The target is a beta-galactosidase from Armatimonadota, possibly a single domain of the enzyme. Its binding site is largely aromatic, lined by Trp41, Phe43, Tyr77, Tyr80, Trp81 and Tyr105, with Ile94, Ile95 and Asn112 alongside and positive charges at Arg84, Lys101 and Lys116.

Target sequence: MDVLSMDHYPIMRADADGRDAYCTNLEVMRTEALRKGIPHWNFFNVMPFGPHSDPTEAQIRWQVYTSIAYGSRGVLYFCYWTPRGDEFPKGGAIITAEGEKTRHYEEARRVNGALKNLGPTIMRLTSVGVRRIAPDATIADALVGTPIRSLTPGDYLLGQFRHADGRKAVLINNYSITYGAWPTVEFGAPIDEVREVCPRTGKEIPVRDDSPDMPGLQLSLDAGAGRLFLIAD

Starting minibinder, 79 residues: GIHKIKMSKKQAKILLEILKLFLDDDDIKYEEDGDSATLTFYDDNSDESYEVEPGEDLDDDELNALIIGVLSGSFKFKV

Structure prediction before any mutation:
């Protein structure tokens, strides 16, 4: 099977932030994979080694959702089984050398569980672009050309797609690995023409506005998490 | 088809726990018979079946290559 693959480990010790470089390399992967007509995927951190710190669940989740925002067709964890060698801390990976689950096993299970549900829809999407929204951005300018009309200012990464059935899709990711976010979003289409792909079931569900006196859809985004919407054209 | 893989019981349990992250429990069957074990699994992304039978330990490089090969060949998303 032809696939474009990289390994890139963005989770660093506390005095370094590898996230922007990760996104830069994923953009190369996105454009090259589209040009070649093949899928792409990557390895990322789930254990400490060398200059890389021991990731939190939010950092694992961020790597997964960021990969998806750039159109990845799979994700691979470094590492599943703790490698032998002095540079690899015992019990640092998903499974110890002795075959015992670490805390990263349950963290990966939770994050990958949502991904398994989103997967069938993701496989019908084609990436059209990725938009980084910094916390100090002018939101109106940052949203030009996206299917989002308004969004509470904050720290986001938007994956933009075309669905095989012709709809637009947007993955709204919280770029923070530290803080949750609670934005209000308005789409460029009427709310009854928007569906969310449910991370618990994989089904398209109607988007509900529980506050009809206030415009927009209120979202909750855990640190590093994303939510996927399909929008009628 | 059915792909056959040989490894020790210890390594089969490692593979089992990794597979549980990606496959449904209904697609995995693990049975012990004394000091040996059989692990079977189905990956509906590739529509392929695997049978892990008793054998000798794989070395670390062989085990890592097998785990990565199985997981890479078992695309995580359905079409």
């Amino acid at each position: 099977m032809d696939v474009l693959s990289m390994d890139h480990y963005p989770i660093m010790r506390a005095d370094a932030d590898g996230r922007d470089a990760y996104c830069t390399n994923l953009e190369v992967m996105r454009t090259e994979a589209l040009r070649k007509g093949i899928p792409h995927w990557n390895f990322f951190n789930v254990m400490p080694f060398g200059p890389h710190s021991d990731p939190t669940e939010a950092q694992i989740r961020w790597q997964v959702y960021t990969s998806i925002a750039y159109g990845s067709r799979g994700v691979l964890y470094f590492c599943y089984w703790t490698p032998r060698g002095d540079e690899f801390p015992k019990g640092g990976a998903i499974i110890t050398a002795e075959g015992e689950k670490t805390r990263h096993y349950e963290e990966a299970r939770r994050v990958n569980g949502a991904l398994k549900n989103l997967g069938p829809t993701i496989m019908r999407l084609t990436s059209v672009g990725v938009r980084r929204i910094a916390p100090d951005a002018t939101i109106a300018d940052a949203l030009v050309g996206t299917p989002i009309r308004s969004l509470t200012p904050g720290d986001y990464l938007l994956g933009q797609f075309r669905h095989a059935d012709g709809r637009k899709a947007v993955l709204i990711n919280n770029y923070s690995i530290t803080y949750g976010a609670w934005p209000t979003v308005e789409f460029g289409a009427p709310i009854d023409e928007v569906r969310e792909v449910c991370p618990r079931t994989g089904k398209e569900i109607p988007v509900r506005d529980d506050s009809p006196d206030m415009p927009g859809l209120q979202l909750s985004l855990d640190a590093g998490a994303g939510r996927l919407f399909l929008i009628a054209d | 088809g059915i792909h056959k893989i040989k490894m020790s019981k210890k390594q089969a349990k490692i593979l089992l726990e990794i597979l549980k992250l990606f496959l449904d429990d209904d697609d995995i069957k693990y049975e012990e018979d004394g000091d040996s074990a059989t692990l079977t699994f189905y990956d509906d992304n590739s529509d392929e079946s695997y049978e892990v039978e008793p054998g000798e330990d794989l070395d670390d490089d062989e085990l890592n290559a097998l785990i990565i090969g199985v997981l890479s060949g078992s695309f995580k998303f359905k079409v």

The binder's first helix lays Ile14, Ile18, Leu21 and Phe22 on the site, while its second brings in Asp60, Leu63, Ile67 and Ile68. None of these binders has been made or assayed, so structures and outcomes alike are computed. Each trial starts from the parent sequence, meaning the best design so far, and is judged against it.

The first trial puts leucine in place of Lys76, and predicted engagement with the target remains steady. This loop lysine has no lasting contact, whereas leucine rests against target Arg73. However, binder Phe77 lets go of that same arginine, and Leu21 and Phe75 also lose some packing, which may cancel the gain. The parent sequence stays.

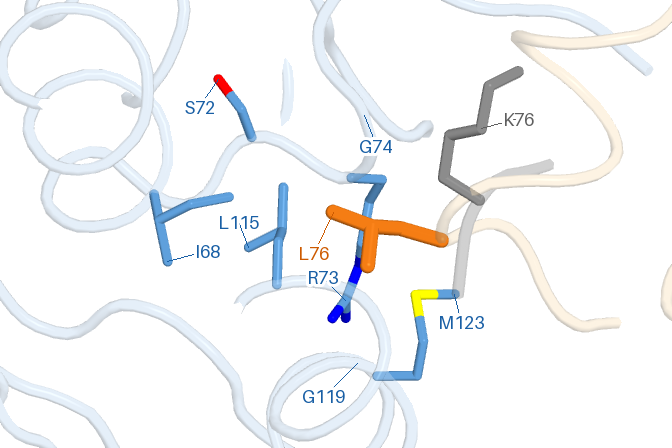
Leucine (orange) in place of Lys76 (gray), with target residues including Arg73, Gly74 and Leu115 in blue. Here and below, any dashes link polar atoms that lie close in one sampled model; the discussion ignores those that don't recur across predictions.

With tyrosine in place of Phe22 and aspartate in place of Leu63, predicted recognition of the target is far poorer. In the parent sequence, Phe22 nestles against target Tyr77, Tyr80 and Asn112, and Leu63 lies on target Trp81. The variant cannot be placed reliably. A crowded hydroxyl or a charge against the indole could be responsible, and neither substitution is kept.

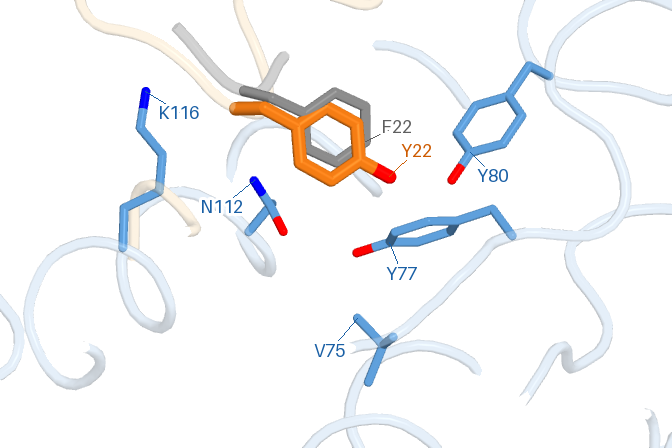
Tyrosine in place of Phe22, overlaid on the parent's pose near target Tyr77, Tyr80 and Asn112.

Next, histidine in place of Ile68 keeps computed binding steady. Both side chains reach from the second helix to target Phe43, so this contact seems to accept a polar ring as readily as a branched hydrocarbon. The parent sequence is unchanged.

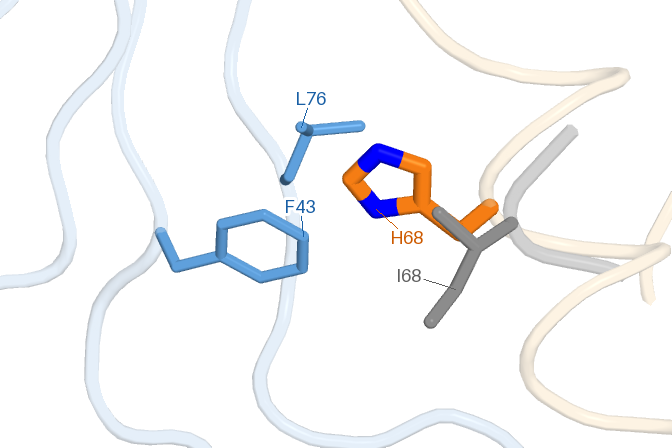
Histidine in place of Ile68, beside the target's Phe43 and Leu76.

Phenylalanine in place of Leu63, together with leucine in place of Lys76, yields a stronger predicted binder. Position 63 still meets target Trp81, now ring against ring, and the new leucine finds target Leu115, although binder Phe75 loses target Met123. Since that leucine is neutral alone, the aromatic pairing is a plausible explanation, but the two may act together. Both enter the parent sequence.

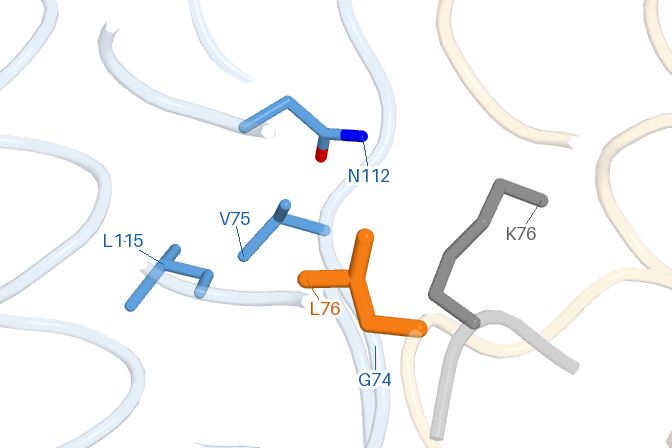
Leucine in place of Lys76, near target Gly74, Val75, Asn112 and Leu115.

The fifth trial combines valine in place of Ile14, lysine in place of Glu17 and glutamate in place of Asp60, and modelled engagement fades sharply. In the parent sequence, Ile14 touches target Trp81 and Gly99, while Glu17 and Asp60 form salt bridges with target Lys101 and Arg84, respectively. The variant has no convincing binding mode. Setting lysine opposite lysine is the obvious suspect, though the smaller valine or longer acid could contribute. All three are dropped.

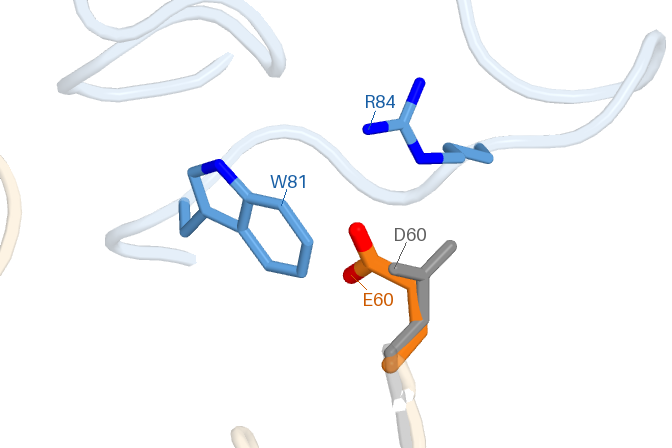
Glutamate in place of Asp60, overlaid on the parent's pose beside target Trp81 and Arg84.

In the variant with phenylalanine in place of Glu17 and methionine in place of Phe22, computed recognition is much poorer. No dependable complex emerges. One substitution removes the charge paired with target Lys101, and the other swaps the ring against target Tyr77 and Tyr80 for a flexible chain. This trial cannot separate their effects, and both are discarded.

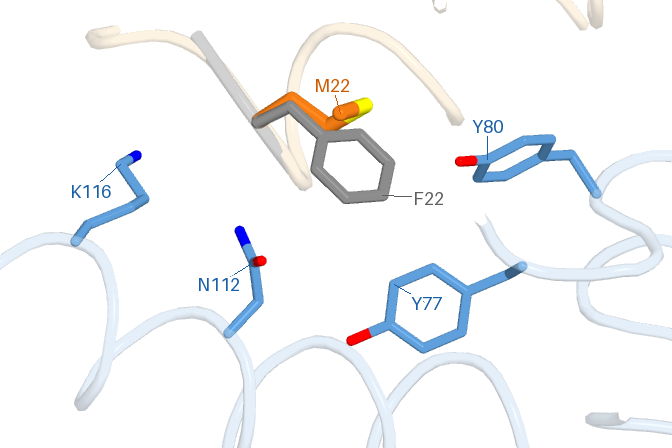
Methionine in place of Phe22, superposed on the parent's pose near target Tyr77, Tyr80 and Asn112.

Histidine in place of Phe22, on its own, raises predicted binding. The imidazole preserves the packing against target Tyr77 and Tyr80 and adds hydrogen bonds to Tyr80 and Asn112. Nearby, binder Leu21 gains contact with target Tyr80 and Ala108, and target Lys116 trades its salt bridge with binder Asp24 for a backbone hydrogen bond with binder Lys20. The pocket apparently suits a compact ring that can also satisfy its polar groups. His22 is carried forward.

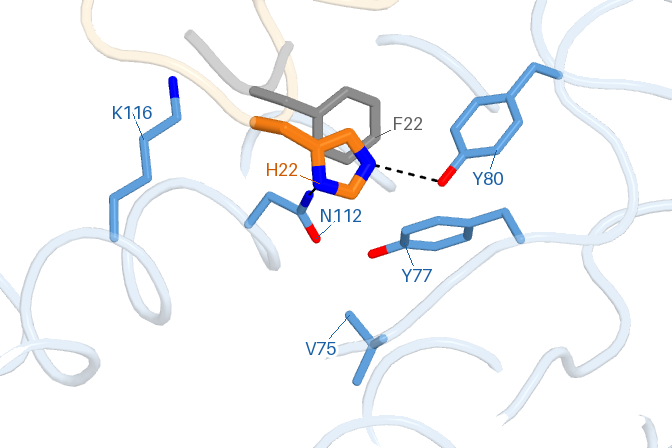
Histidine in place of Phe22, among target Tyr77, Tyr80, Asn112 and Lys116.

Phenylalanine in place of Glu17, now alone, leaves a far weaker predicted binder. The glutamate lies against target Lys101 and Tyr105, making a salt bridge to the first and hydrogen bonds to the second. A phenyl ring cannot supply the carboxylate's interactions, which probably explains why the variant finds no settled position. Glu17 stays.

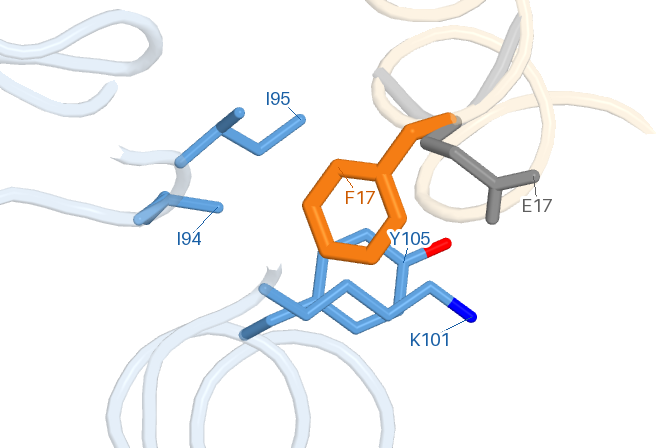
Phenylalanine in place of Glu17, overlaid on the parent's pose beside target Lys101 and Tyr105.

With phenylalanine in place of Asn45, engagement is expected to fall steeply. The asparagine sits in a binder loop with no persistent hold on the target, and the variant cannot be positioned with confidence, so the contacts do not explain this result. The parent sequence stands.

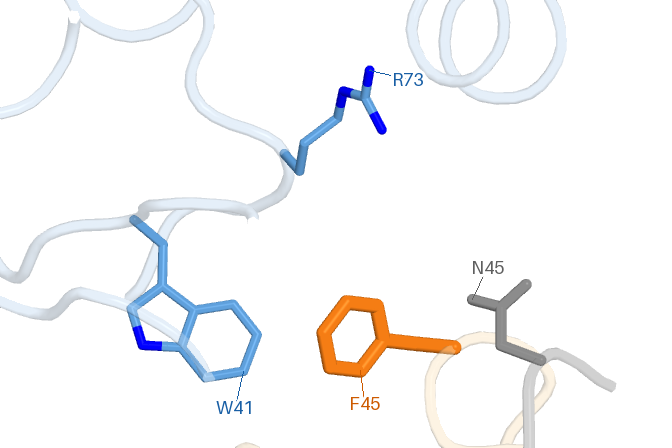
Phenylalanine in place of Asn45, superposed on the parent's pose near target Trp41 and Arg73.

In the tenth trial, with phenylalanine in place of Lys10, predicted recognition is intact. Both residues lean from the first helix onto target Glu98, and phenylalanine removes a positive charge close to target Arg84. Any relief may be offset at binder Phe77, which loses its packing with target Ile68 and a main-chain hydrogen bond to target Arg73. The variant is not adopted.

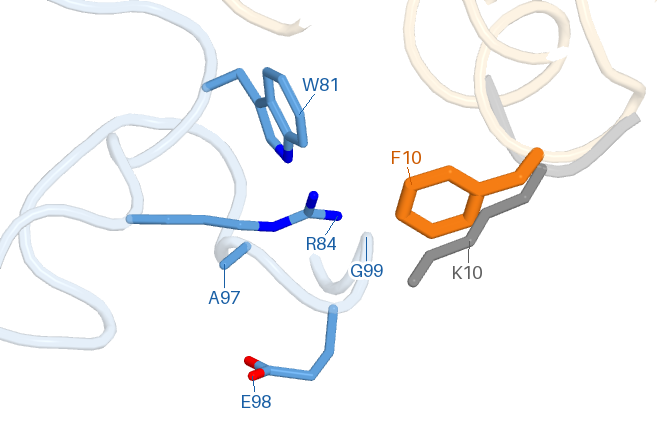
Phenylalanine in place of Lys10, near target Trp81, Arg84 and Glu98.

Combining phenylalanine in place of Lys10, histidine in place of Ile68 and glycine in place of Phe75 raises computed binding. Phe10 now covers target Glu98 and Gly99, and His68 keeps the contact with target Phe43. Phe75 has no stable partner in the parent sequence, and its replacement only grazes target Met1 and Trp41, while binder Leu76 loses those two and target Pro39. The first two substitutions were each neutral alone, so glycine may help by loosening the loop, but the benefit can only be assigned to the set. All three join the parent sequence.

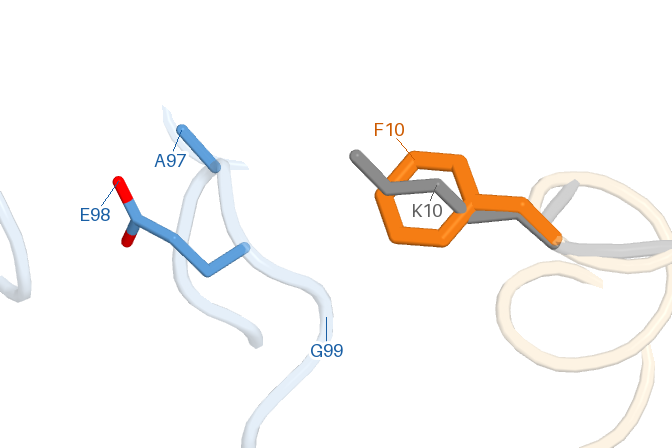
Phenylalanine in place of Lys10, beside target Ala97, Glu98 and Gly99.

Glutamine in place of Leu21 with proline in place of Phe77 makes for a much weaker binder in the prediction. Leu21 fits among target Ile94, Tyr105, Ala108 and Arg109. Glutamine hydrogen-bonds to the target's backbone and Asn112 but gives up the packing on Ile94 and Tyr105, and binder Glu17 loses its backbone hydrogen bond with that tyrosine. Proline meets target Lys116 where Phe77 merely brushed target Gly74, and binder Leu76 gains contacts too. The new interactions may not repay burying an amide in a hydrophobic spot, although proline could share the blame. Neither is retained.

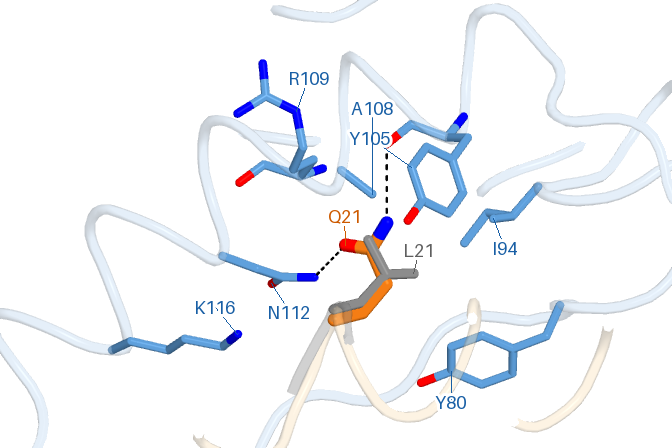
Glutamine in place of Leu21, among target Ile94, Tyr105, Ala108, Arg109 and Asn112.

With aspartate in place of Glu17, valine in place of Ile18 and phenylalanine in place of Asn45, modelled engagement holds steady. The shorter acid keeps the salt bridge to target Lys101 but loses one hydrogen bond to target Tyr105. Valine still reaches target Tyr80, though no longer Ile95. Phe45, so damaging in an earlier parent, here lies against target Met1, Trp41 and Met123, perhaps compensating for those losses. The parent sequence remains as it is.

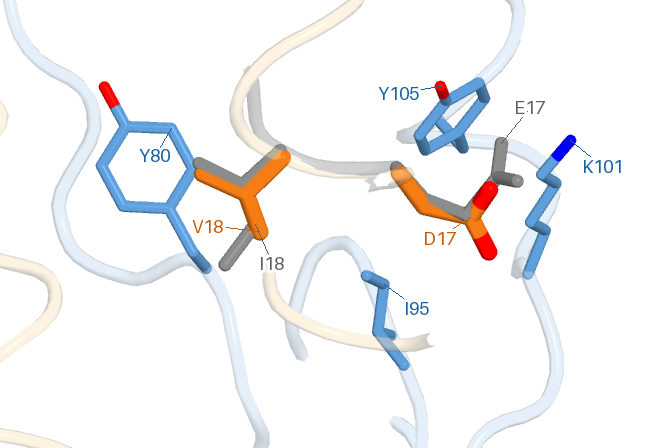
Aspartate in place of Glu17 and valine in place of Ile18, near target Tyr80, Ile95, Lys101 and Tyr105.

In the variant carrying tryptophan in place of Phe10 and tyrosine in place of Phe63, recognition is predicted to be poorer. Position 10 leaves target Glu98 and Gly99 for Trp81, which position 63 continues to touch. Binder Asp60 loses both its contact with that tryptophan and its salt bridge to target Arg84, suggesting that the larger rings crowd it out. Both substitutions are set aside.

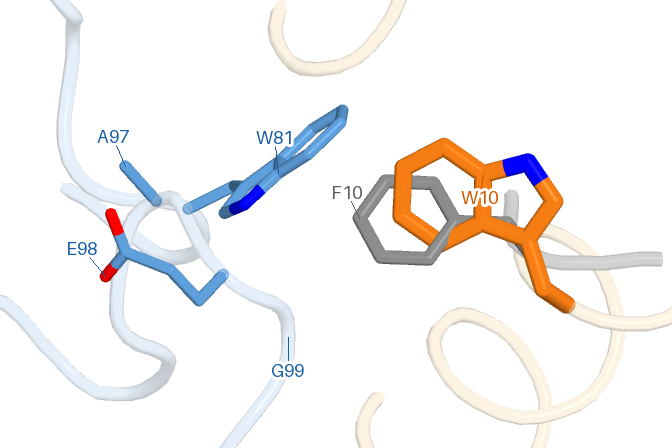
Tryptophan in place of Phe10, near target Trp81, Glu98 and Gly99.

Alanine in place of both Asn64 and Gly75 keeps expected binding level. In the second helix, position 64 loses its contact with target Trp81. In the loop, Ala75 settles against the target's Trp41 and Leu76, and the binder's own Leu76 picks up target Trp41 and Arg73. Loss and gain may balance, and the parent sequence is kept.

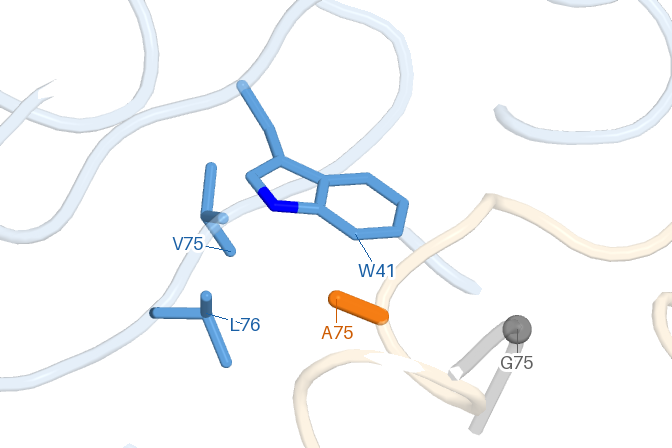
Alanine in place of Gly75, with the parent overlaid on the new pose near the target's Trp41, Val75 and Leu76.

The best design is therefore that of the eleventh trial, which carries Phe10, His22, Phe63, His68, Gly75 and Leu76 and is predicted to bind far better than the start.

Final sequence: GIHKIKMSKFQAKILLEILKLHLDDDDIKYEEDGDSATLTFYDDNSDESYEVEPGEDLDDDEFNALIHGVLSGSGLFKV

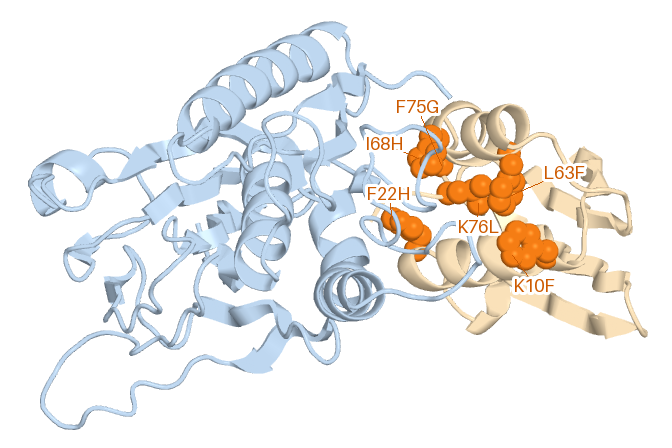
The whole final complex, with the target pale blue, the binder pale orange and side chains that differ from the start as orange spheres.

Against this target, the predictions favor a first helix with an acid at position 17 for target Lys101, leucine at 21 for the hollow around target Tyr105, and histidine at 22 to pack against target Tyr77 and hydrogen-bond to target Tyr80. Aliphatic side chains at binder positions 14 and 18 complete that face. On the second helix, they favor keeping Asp60 paired with target Arg84 and a hydrophobic residue at 63, phenylalanine in the best design, against target Trp81. Binder positions 10, 68, 75 and 76 are more forgiving, and their substitutions help only in combinations.

The clearest thing to avoid is losing the acid at 17. A polar residue at 21, tyrosine or methionine at 22, a charge at 63 and larger rings at 10 and 63 also look unfavorable, though each appears only alongside other changes. A bulky residue at loop position 45 is risky, since its predicted effect depends on the rest of the sequence.